# Substitutions in a minibinder against a nuclear transport factor 2 family protein

The starting design is an 89-residue helical minibinder that rests its first and fourth helices against the target, a nuclear transport factor 2 family protein from Alphaproteobacteria. All structures and substitution effects described here come from computational prediction, not measurement.

Target sequence: MLAIETLKRALEGRDNRALSEFYADDATLIVMSKDSPPRSPRTISGRTAISAYYDEVCRRDMKHELVAGVADDSHLAFTEACAYPDGTRVFCSAMAELLEGKIKRQTNVQVWDA

Starting design: GKSILERFDEFMASINSSEEDIKEIKSLLEEVIEELEKAGLSEEEIEKAKEFGKTLVEGMEKDDPGVWEEMGYASHNLSKLLRKAEKNQ

The two are predicted to dock like this:
Amino acid sequence: MLAIETLKRALEGRDNRALSEFYADDATLIVMSKDSPPRSPRTISGRTAISAYYDEVCRRDMKHELVAGVADDSHLAFTEACAYPDGTRVFCSAMAELLEGKIKRQTNVQVWDA
Amino acid sequence: GKSILERFDEFMASINSSEEDIKEIKSLLEEVIEELEKAGLSEEEIEKAKEFGKTLVEGMEKDDPGVWEEMGYASHNLSKLLRKAEKNQ
Repeated sequence: MLAIETLKRALEGRDNRALSEFYADDATLIVMSKDSPPRSPRTISGRTAISAYYDEVCRRDMKHELVAGVADDSHLAFTEACAYPDGTRVFCSAMAELLEGKIKRQTNVQVWDA
Repeated sequence: GKSILERFDEFMASINSSEEDIKEIKSLLEEVIEELEKAGLSEEEIEKAKEFGKTLVEGMEKDDPGVWEEMGYASHNLSKLLRKAEKNQ
């Protein structure tokens, strides 16, 4: 519960530093999308690489909305709706395992508009 | 035979940053541009498609998670332009 409002502010504010701080040093972020299907998912290992990923995401002129989120001591799940100025929409569902209040492993599934 | 759209989407779903994939995407993008021209897309649409293609090639050459979302946007918009081309024909 406490982490959801902080996560919401970081995502919607495009705050790449705050986003990076959610991750453990050795965290893994797995991204599956149209161009990274389950057969060949994209994996980002370590907070340094995850920070670089969020640096690019947050620089993009894209609106982020945290749609829903749930958390307990060991898990975080949330959904995010993203929109580009040209109307392109991306919806992301994220599931994460927490260790000592940090994300240890996260899997994202993205769906792009038609 | 598969359409250019089908070939493009299938390639993008299976790519990695290998030298072979970079060569293949460059060739495929030439076919994409030709298809858009034949379908009568505007000069502005063709120029955007070339910019998206450049983004994909440069992103594959960089091979860095930091470019993945930009590449996804480029890929999505190229597929969208190809769908428009199919409707024009």

On binder helix 1, Asp9 forms a salt bridge with target Lys34, while Met12 and Ala13 lie against target loop residues Asp35 and Pro37. Pro65, in a binder loop, touches target Ile44. Helix 4 supplies the rest of the interface: Trp68 meets target Arg42 and Ile44, Glu69 and Glu70 face the target helix bearing Tyr53 and Glu56, Tyr73 and His76 touch target Trp112, and Ser75 hydrogen-bonds to target Asp35.

## 1. Met12 to Phe

Changing Met12 to Phe in helix 1 is predicted to weaken binding. Methionine lies against target Asp35, whereas the variant cannot be placed reliably on the target. A rigid ring may fit this polar loop less well than a flexible chain. The starting sequence remains the working design.

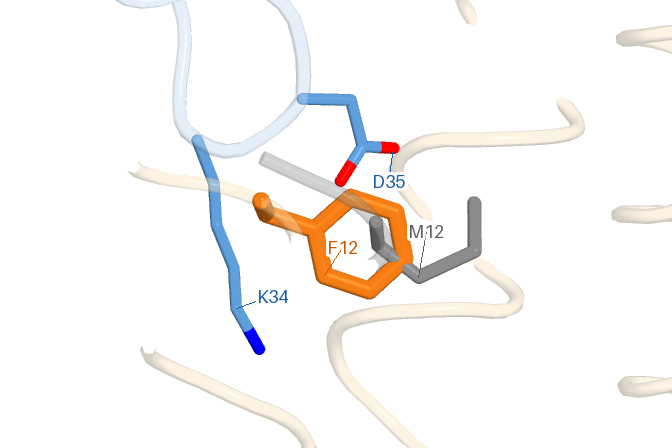
Met12 to Phe beside target Lys34 and Asp35, with the old side chain in gray, the new one in orange and target residues in blue. These views use one predicted model apiece and draw its polar contacts as dashes; the discussion ignores those that don't recur across predictions.

## 2. Glu69 to Gln

Glu69 to Gln, in helix 4, leaves computed binding about the same. Glutamine keeps the contacts with target Val57 and Arg60 but loses those with Tyr53 and Gln110, hydrogen bonds included. Neither those bonds nor the negative charge appears essential. The working design keeps Glu69.

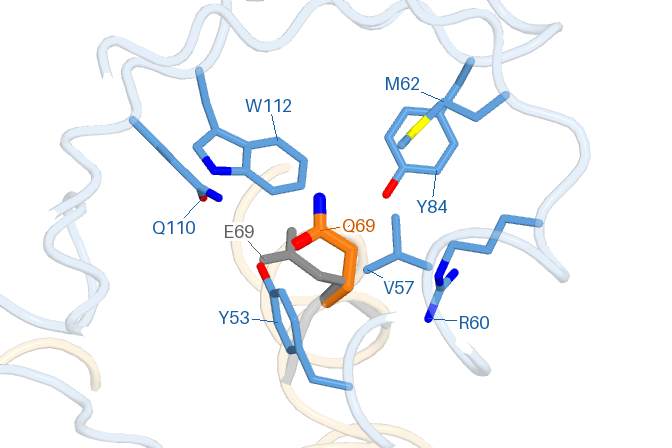
Glu69 to Gln among target Tyr53, Val57, Arg60 and Gln110.

## 3. Tyr73 to Phe

Tyr73 to Phe, also in helix 4, is predicted to be tolerated, without gain. Removing the hydroxyl costs a hydrogen bond to target Asp86, but the ring still rests on target Tyr84, Asp86 and Trp112, suggesting that packing matters more. Tyr73 stays.

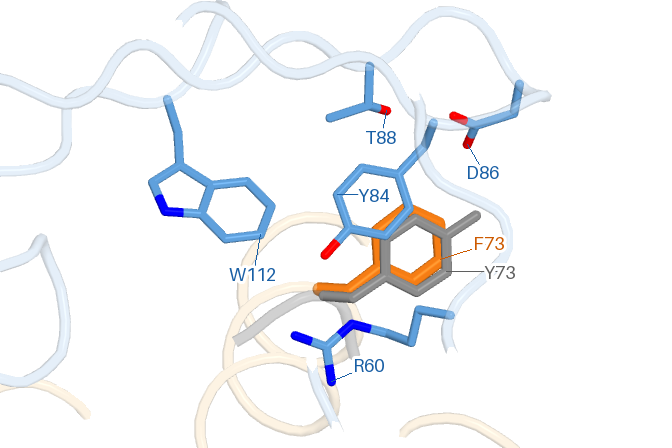
Tyr73 to Phe beside target Tyr84, Asp86 and Trp112.

## 4. Trp68 to Tyr

With Trp68 changed to Tyr in helix 4, predicted affinity increases. Tyrosine preserves the contacts with target strand residues Arg42 and Ile44 and adds target Tyr53, which binder Pro65 now also reaches. The smaller ring may let this end of the helix settle more snugly. This variant becomes the working design.

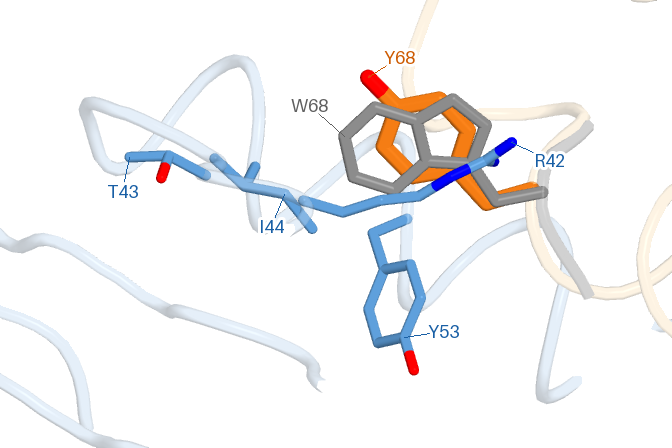
Trp68 to Tyr with target Arg42, Ile44 and Tyr53.

## 5. Tyr73 to Asn

Tyr73 to Asn makes the design far less likely to bind, by the model. Tyrosine covers target Tyr84 and Trp112, and with asparagine no dependable binding arrangement emerges. Since phenylalanine is tolerated, loss of the aromatic surface is the likely cause. The substitution is dropped.

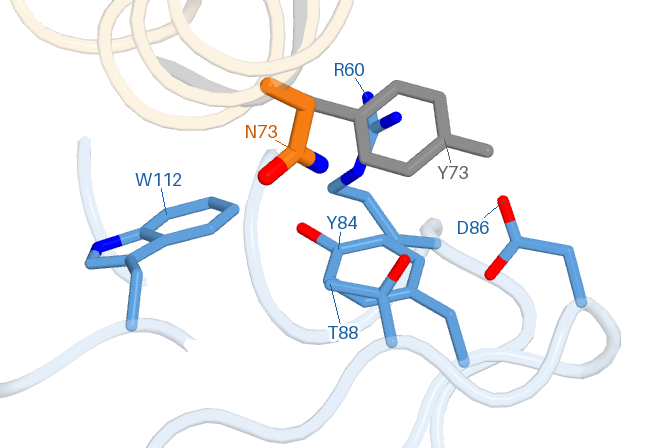
Tyr73 to Asn, overlaid on the earlier design's pose, near target Tyr84, Asp86 and Trp112.

## 6. Gly72 to Ala

Gly72 to Ala, in helix 4, is predicted to strengthen binding greatly. Glycine only grazes target Trp112, whereas alanine sits against it. The added methyl group probably fills a gap beside the indole ring, and alanine also favors a helix more than glycine does. Binder Glu69 gains a backbone hydrogen bond with target Glu56, while binder Tyr73 loses its packing against target Asp86. Ala72 is carried forward.

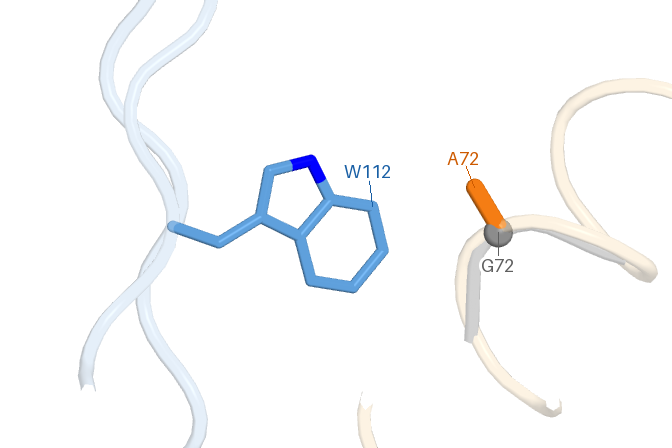
Gly72 to Ala next to target Trp112.

## 7. Glu30 to Lys

Glu30 to Lys, in helix 2, leaves predicted affinity essentially unchanged. Neither side chain makes lasting contact with the target, which probably explains why the charge reversal matters so little. It is not adopted.

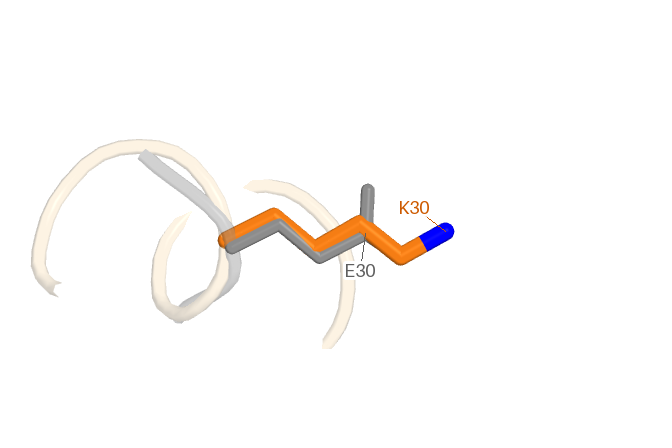
Glu30 to Lys, with no target residue close enough to draw.

## 8. Lys87 to Arg

Lys87 to Arg, near the end of helix 4, is predicted to be neutral for binding. Both residues are positively charged, and neither engages the target. Binder His76 loses its hydrogen bond to the backbone of target Asp113 at no evident cost. The working design is unchanged.

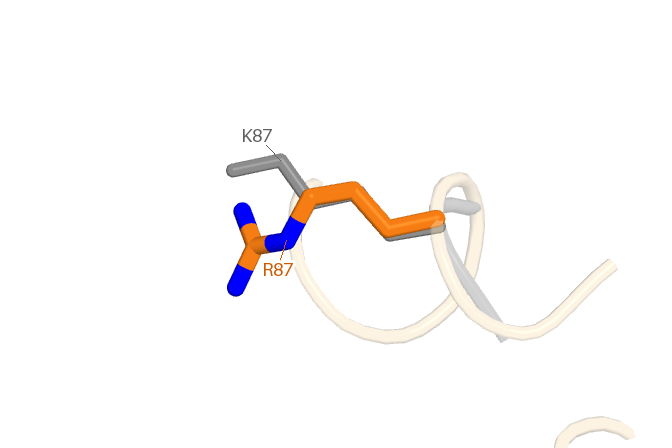
Lys87 to Arg, with no target residue in drawing range.

## 9. Ala13 to Ser, Ile15 to Tyr and Pro65 to Gly

When Ala13 to Ser, Ile15 to Tyr and Pro65 to Gly are combined, computed binding goes down. Ser13 still touches target Pro37, and Tyr15, in a loop, gains a hydrogen bond to target Arg42. Gly65, however, gives up proline's packing against target Ile44, Ala49 and Tyr53, and binder Tyr68 also loses target Tyr53. That lost nonpolar contact is a plausible cause, though no substitution is isolated here. None is kept.

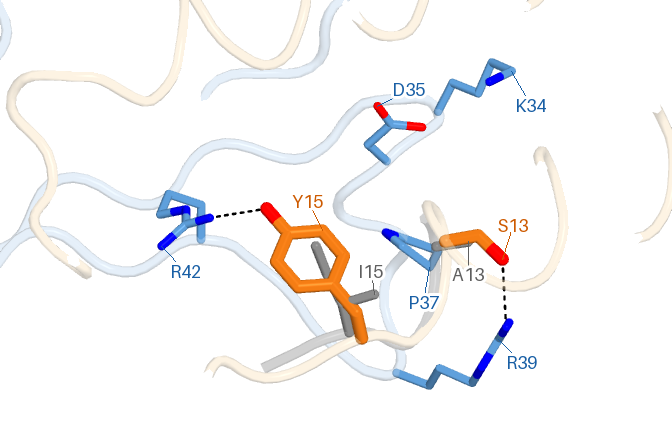
Ala13 to Ser and Ile15 to Tyr near target Asp35, Pro37 and Arg42.

## 10. Ala13 to Lys

Ala13 to Lys, in helix 1, is predicted to be strongly damaging. Lysine retains the contact with target Pro37 and makes a backbone hydrogen bond with Ser40. Elsewhere, binder Pro65 loses target Ala49 and Tyr53, and binder Glu69 loses its backbone bond with target Glu56. Accommodating the long, charged chain may shift the whole binder. Ala13 stays.

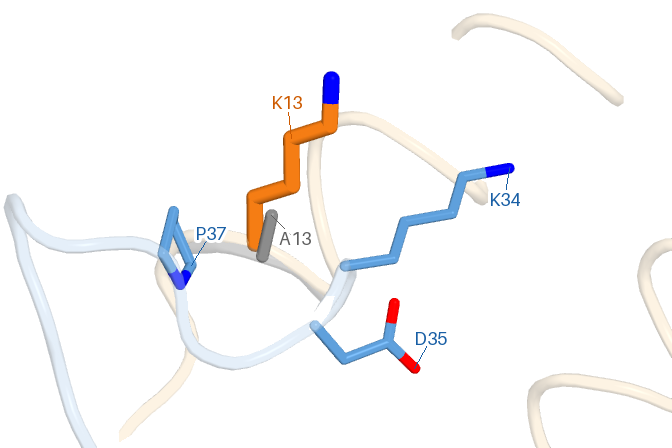
Ala13 to Lys beside target Lys34, Asp35 and Pro37.

## 11. Ala13 to Leu, Glu69 to Ala and Tyr73 to Trp

With Ala13 to Leu, Glu69 to Ala and Tyr73 to Trp together, predicted affinity decreases sharply. Leu13 keeps the contact with target Pro37, but Ala69 loses glutamate's hydrogen bonds and only brushes the target. Trp73 adds contacts with target Arg60 and Thr88 while losing the hydrogen bond to Asp86, which forms a salt bridge with binder Lys80. Added bulk at 13 or 73 or a gap at 69 could each be responsible. The variant is set aside.

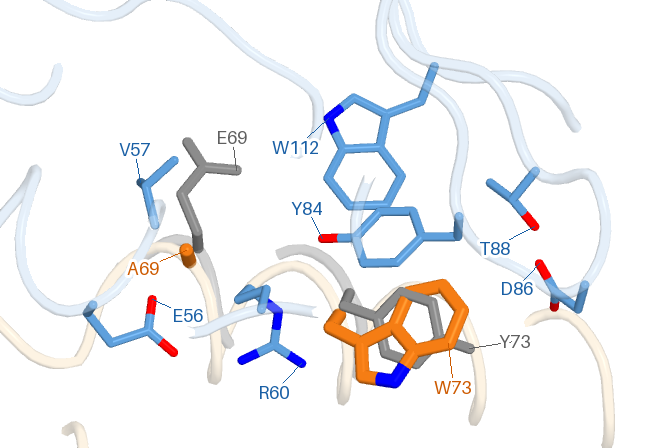
Glu69 to Ala and Tyr73 to Trp among target Val57, Arg60, Tyr84 and Trp112.

## 12. Pro65 to Leu

Pro65 to Leu is predicted to weaken binding severely. Proline nestles against target Ile44, Ala49 and Tyr53. Leucine reaches only Ile44, with which binder Tyr68 loses contact. Hydrophobicity alone seems insufficient, and proline's compact ring and restricted backbone may position the loop leading into helix 4. Pro65 is retained.

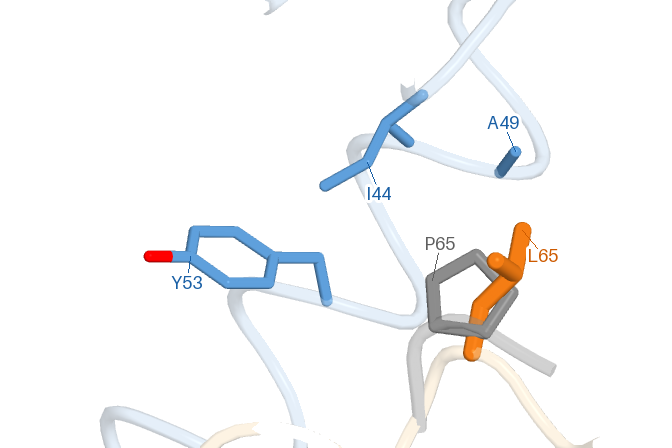
Pro65 to Leu with target Ile44, Ala49 and Tyr53.

## 13. Tyr73 to Glu

Changing Tyr73 to Glu makes binding much less likely, by the model, which finds no convincing placement for the variant. The substitution removes the ring that lies on target Tyr84 and Trp112 and would bring a negative charge near target Asp86. As with asparagine, the missing ring is the probable cause, perhaps compounded by repulsion. Tyr73 remains.

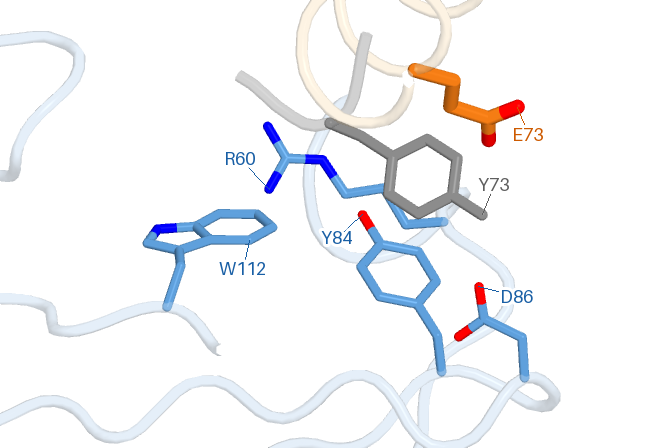
Tyr73 to Glu near target Arg60, Tyr84, Asp86 and Trp112.

## 14. Ile15 to Ala, Thr55 to Ser and Lys87 to Arg

With Ile15 to Ala, Thr55 to Ser in helix 3 and Lys87 to Arg, computed binding goes up. Ile15 only skims target Ser40, and none of the new residues contacts the target consistently. Binder Glu69 trades target Tyr53 and Gln110 for packing against Arg60 and Trp112 and a hydrogen bond to Tyr84. The contacts do not reveal which substitution helps, although Arg87 alone was neutral. All three enter the working design.

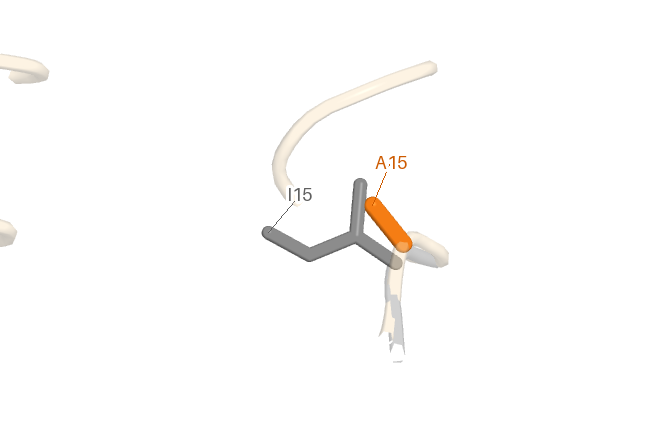
Ile15 to Ala, with no target residue near enough to show.

## 15. Pro65 to Lys

Pro65 to Lys is predicted to be highly damaging. Lysine holds none of proline's contacts with target Ile44, Ala49 and Tyr53. Binder Tyr68 also loses target Ile44, and binder Glu69 returns to target Tyr53 and Gln110. As with leucine, a longer, flexible residue seems unable to reproduce proline's fit. The substitution is discarded.

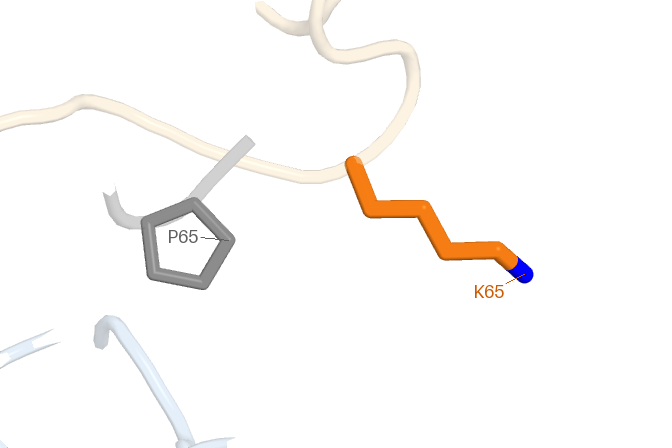
Pro65 to Lys, with the old binder overlaid on the new pose and no target residue close enough to draw.

## 16. Asp9 to Tyr, Glu69 to Gln and Glu70 to Met

Combining Asp9 to Tyr, Glu69 to Gln and Glu70 to Met decreases predicted affinity. Tyr9 replaces the salt bridge to target Lys34 with simple packing, and Gln69 loses target Glu56 and Arg60. Met70 removes a like-charge pairing with target Glu56 and keeps the backbone bond to it. The lost salt bridge is a reasonable suspect, since Gln69 was tolerated in the starting design, but the effects cannot be separated. The working design stands.

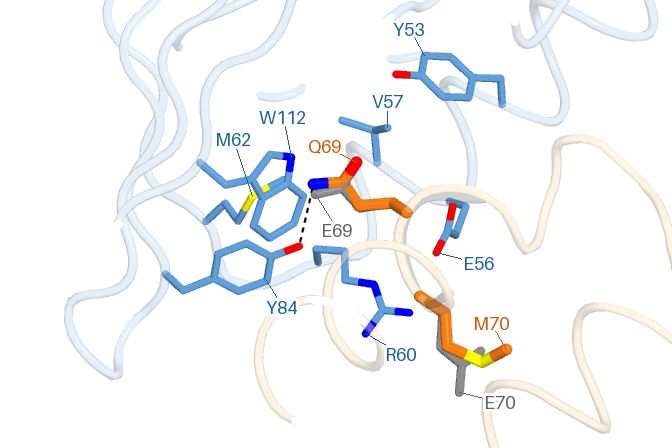
Glu69 to Gln and Glu70 to Met among target Glu56, Val57, Arg60, Tyr84 and Trp112.

## 17. Glu69 to Phe

Glu69 to Phe is predicted to weaken binding. The ring touches target Tyr53, Val57, Met62, Tyr84 and Trp112, and binder Glu70 gains a salt bridge with target Arg60, but position 69 loses its hydrogen bonds with target Tyr84 and Glu56. This partly polar site seems to suit a flexible polar chain better than a bulky ring. Glu69 is kept.

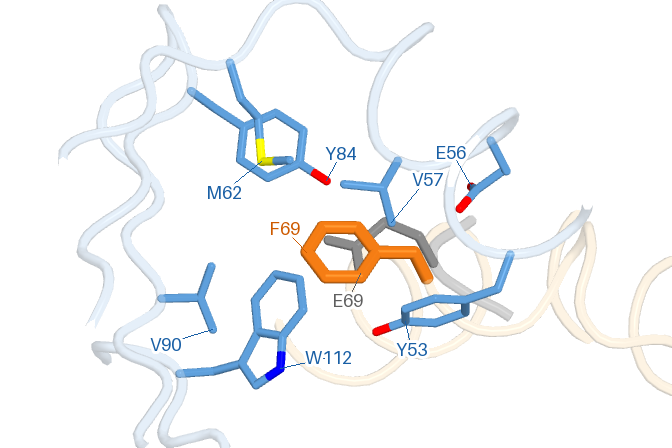
Glu69 to Phe surrounded by target Tyr53, Val57, Met62, Tyr84 and Trp112.

## The final design and what the target favors

The best design is variant 14, which is predicted to bind far more strongly than the start and has a confidently modelled interface. It carries Ile15 to Ala, Thr55 to Ser, Trp68 to Tyr, Gly72 to Ala and Lys87 to Arg.

Final design: GKSILERFDEFMASANSSEEDIKEIKSLLEEVIEELEKAGLSEEEIEKAKEFGKSLVEGMEKDDPGVYEEMAYASHNLSKLLRKAERNQ

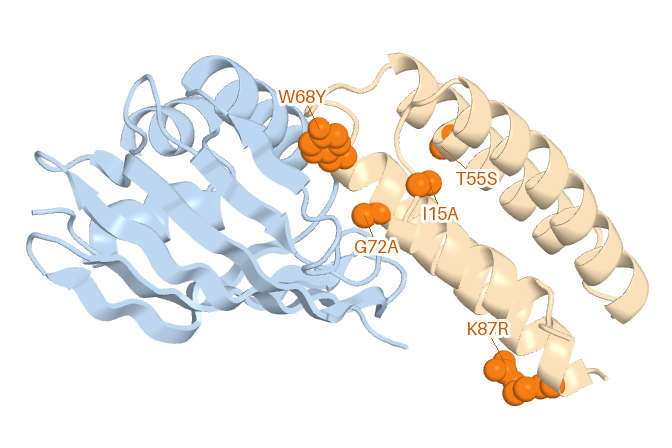
The final complex, with the target in pale blue, the binder in pale orange and side chains that differ from the start as orange spheres.

The predictions favor an interface carried by binder helix 4 and the loop before it. They prefer proline at 65 against target Ile44, Ala49 and Tyr53, tyrosine over tryptophan at 68, and alanine over glycine at 72 against target Trp112. Binder position 73 calls for tyrosine or phenylalanine against target Tyr84 and Trp112, and position 69 for a long polar chain such as glutamate or glutamine. On helix 1, they favor flexible Met12, small Ala13 and, less certainly, Asp9 paired with target Lys34.

By the model, the changes to avoid are replacing Pro65, putting a nonaromatic polar residue at 73, and introducing phenylalanine at 12 or 69 or lysine at 13. Close fit appears to matter more to this target than added bulk.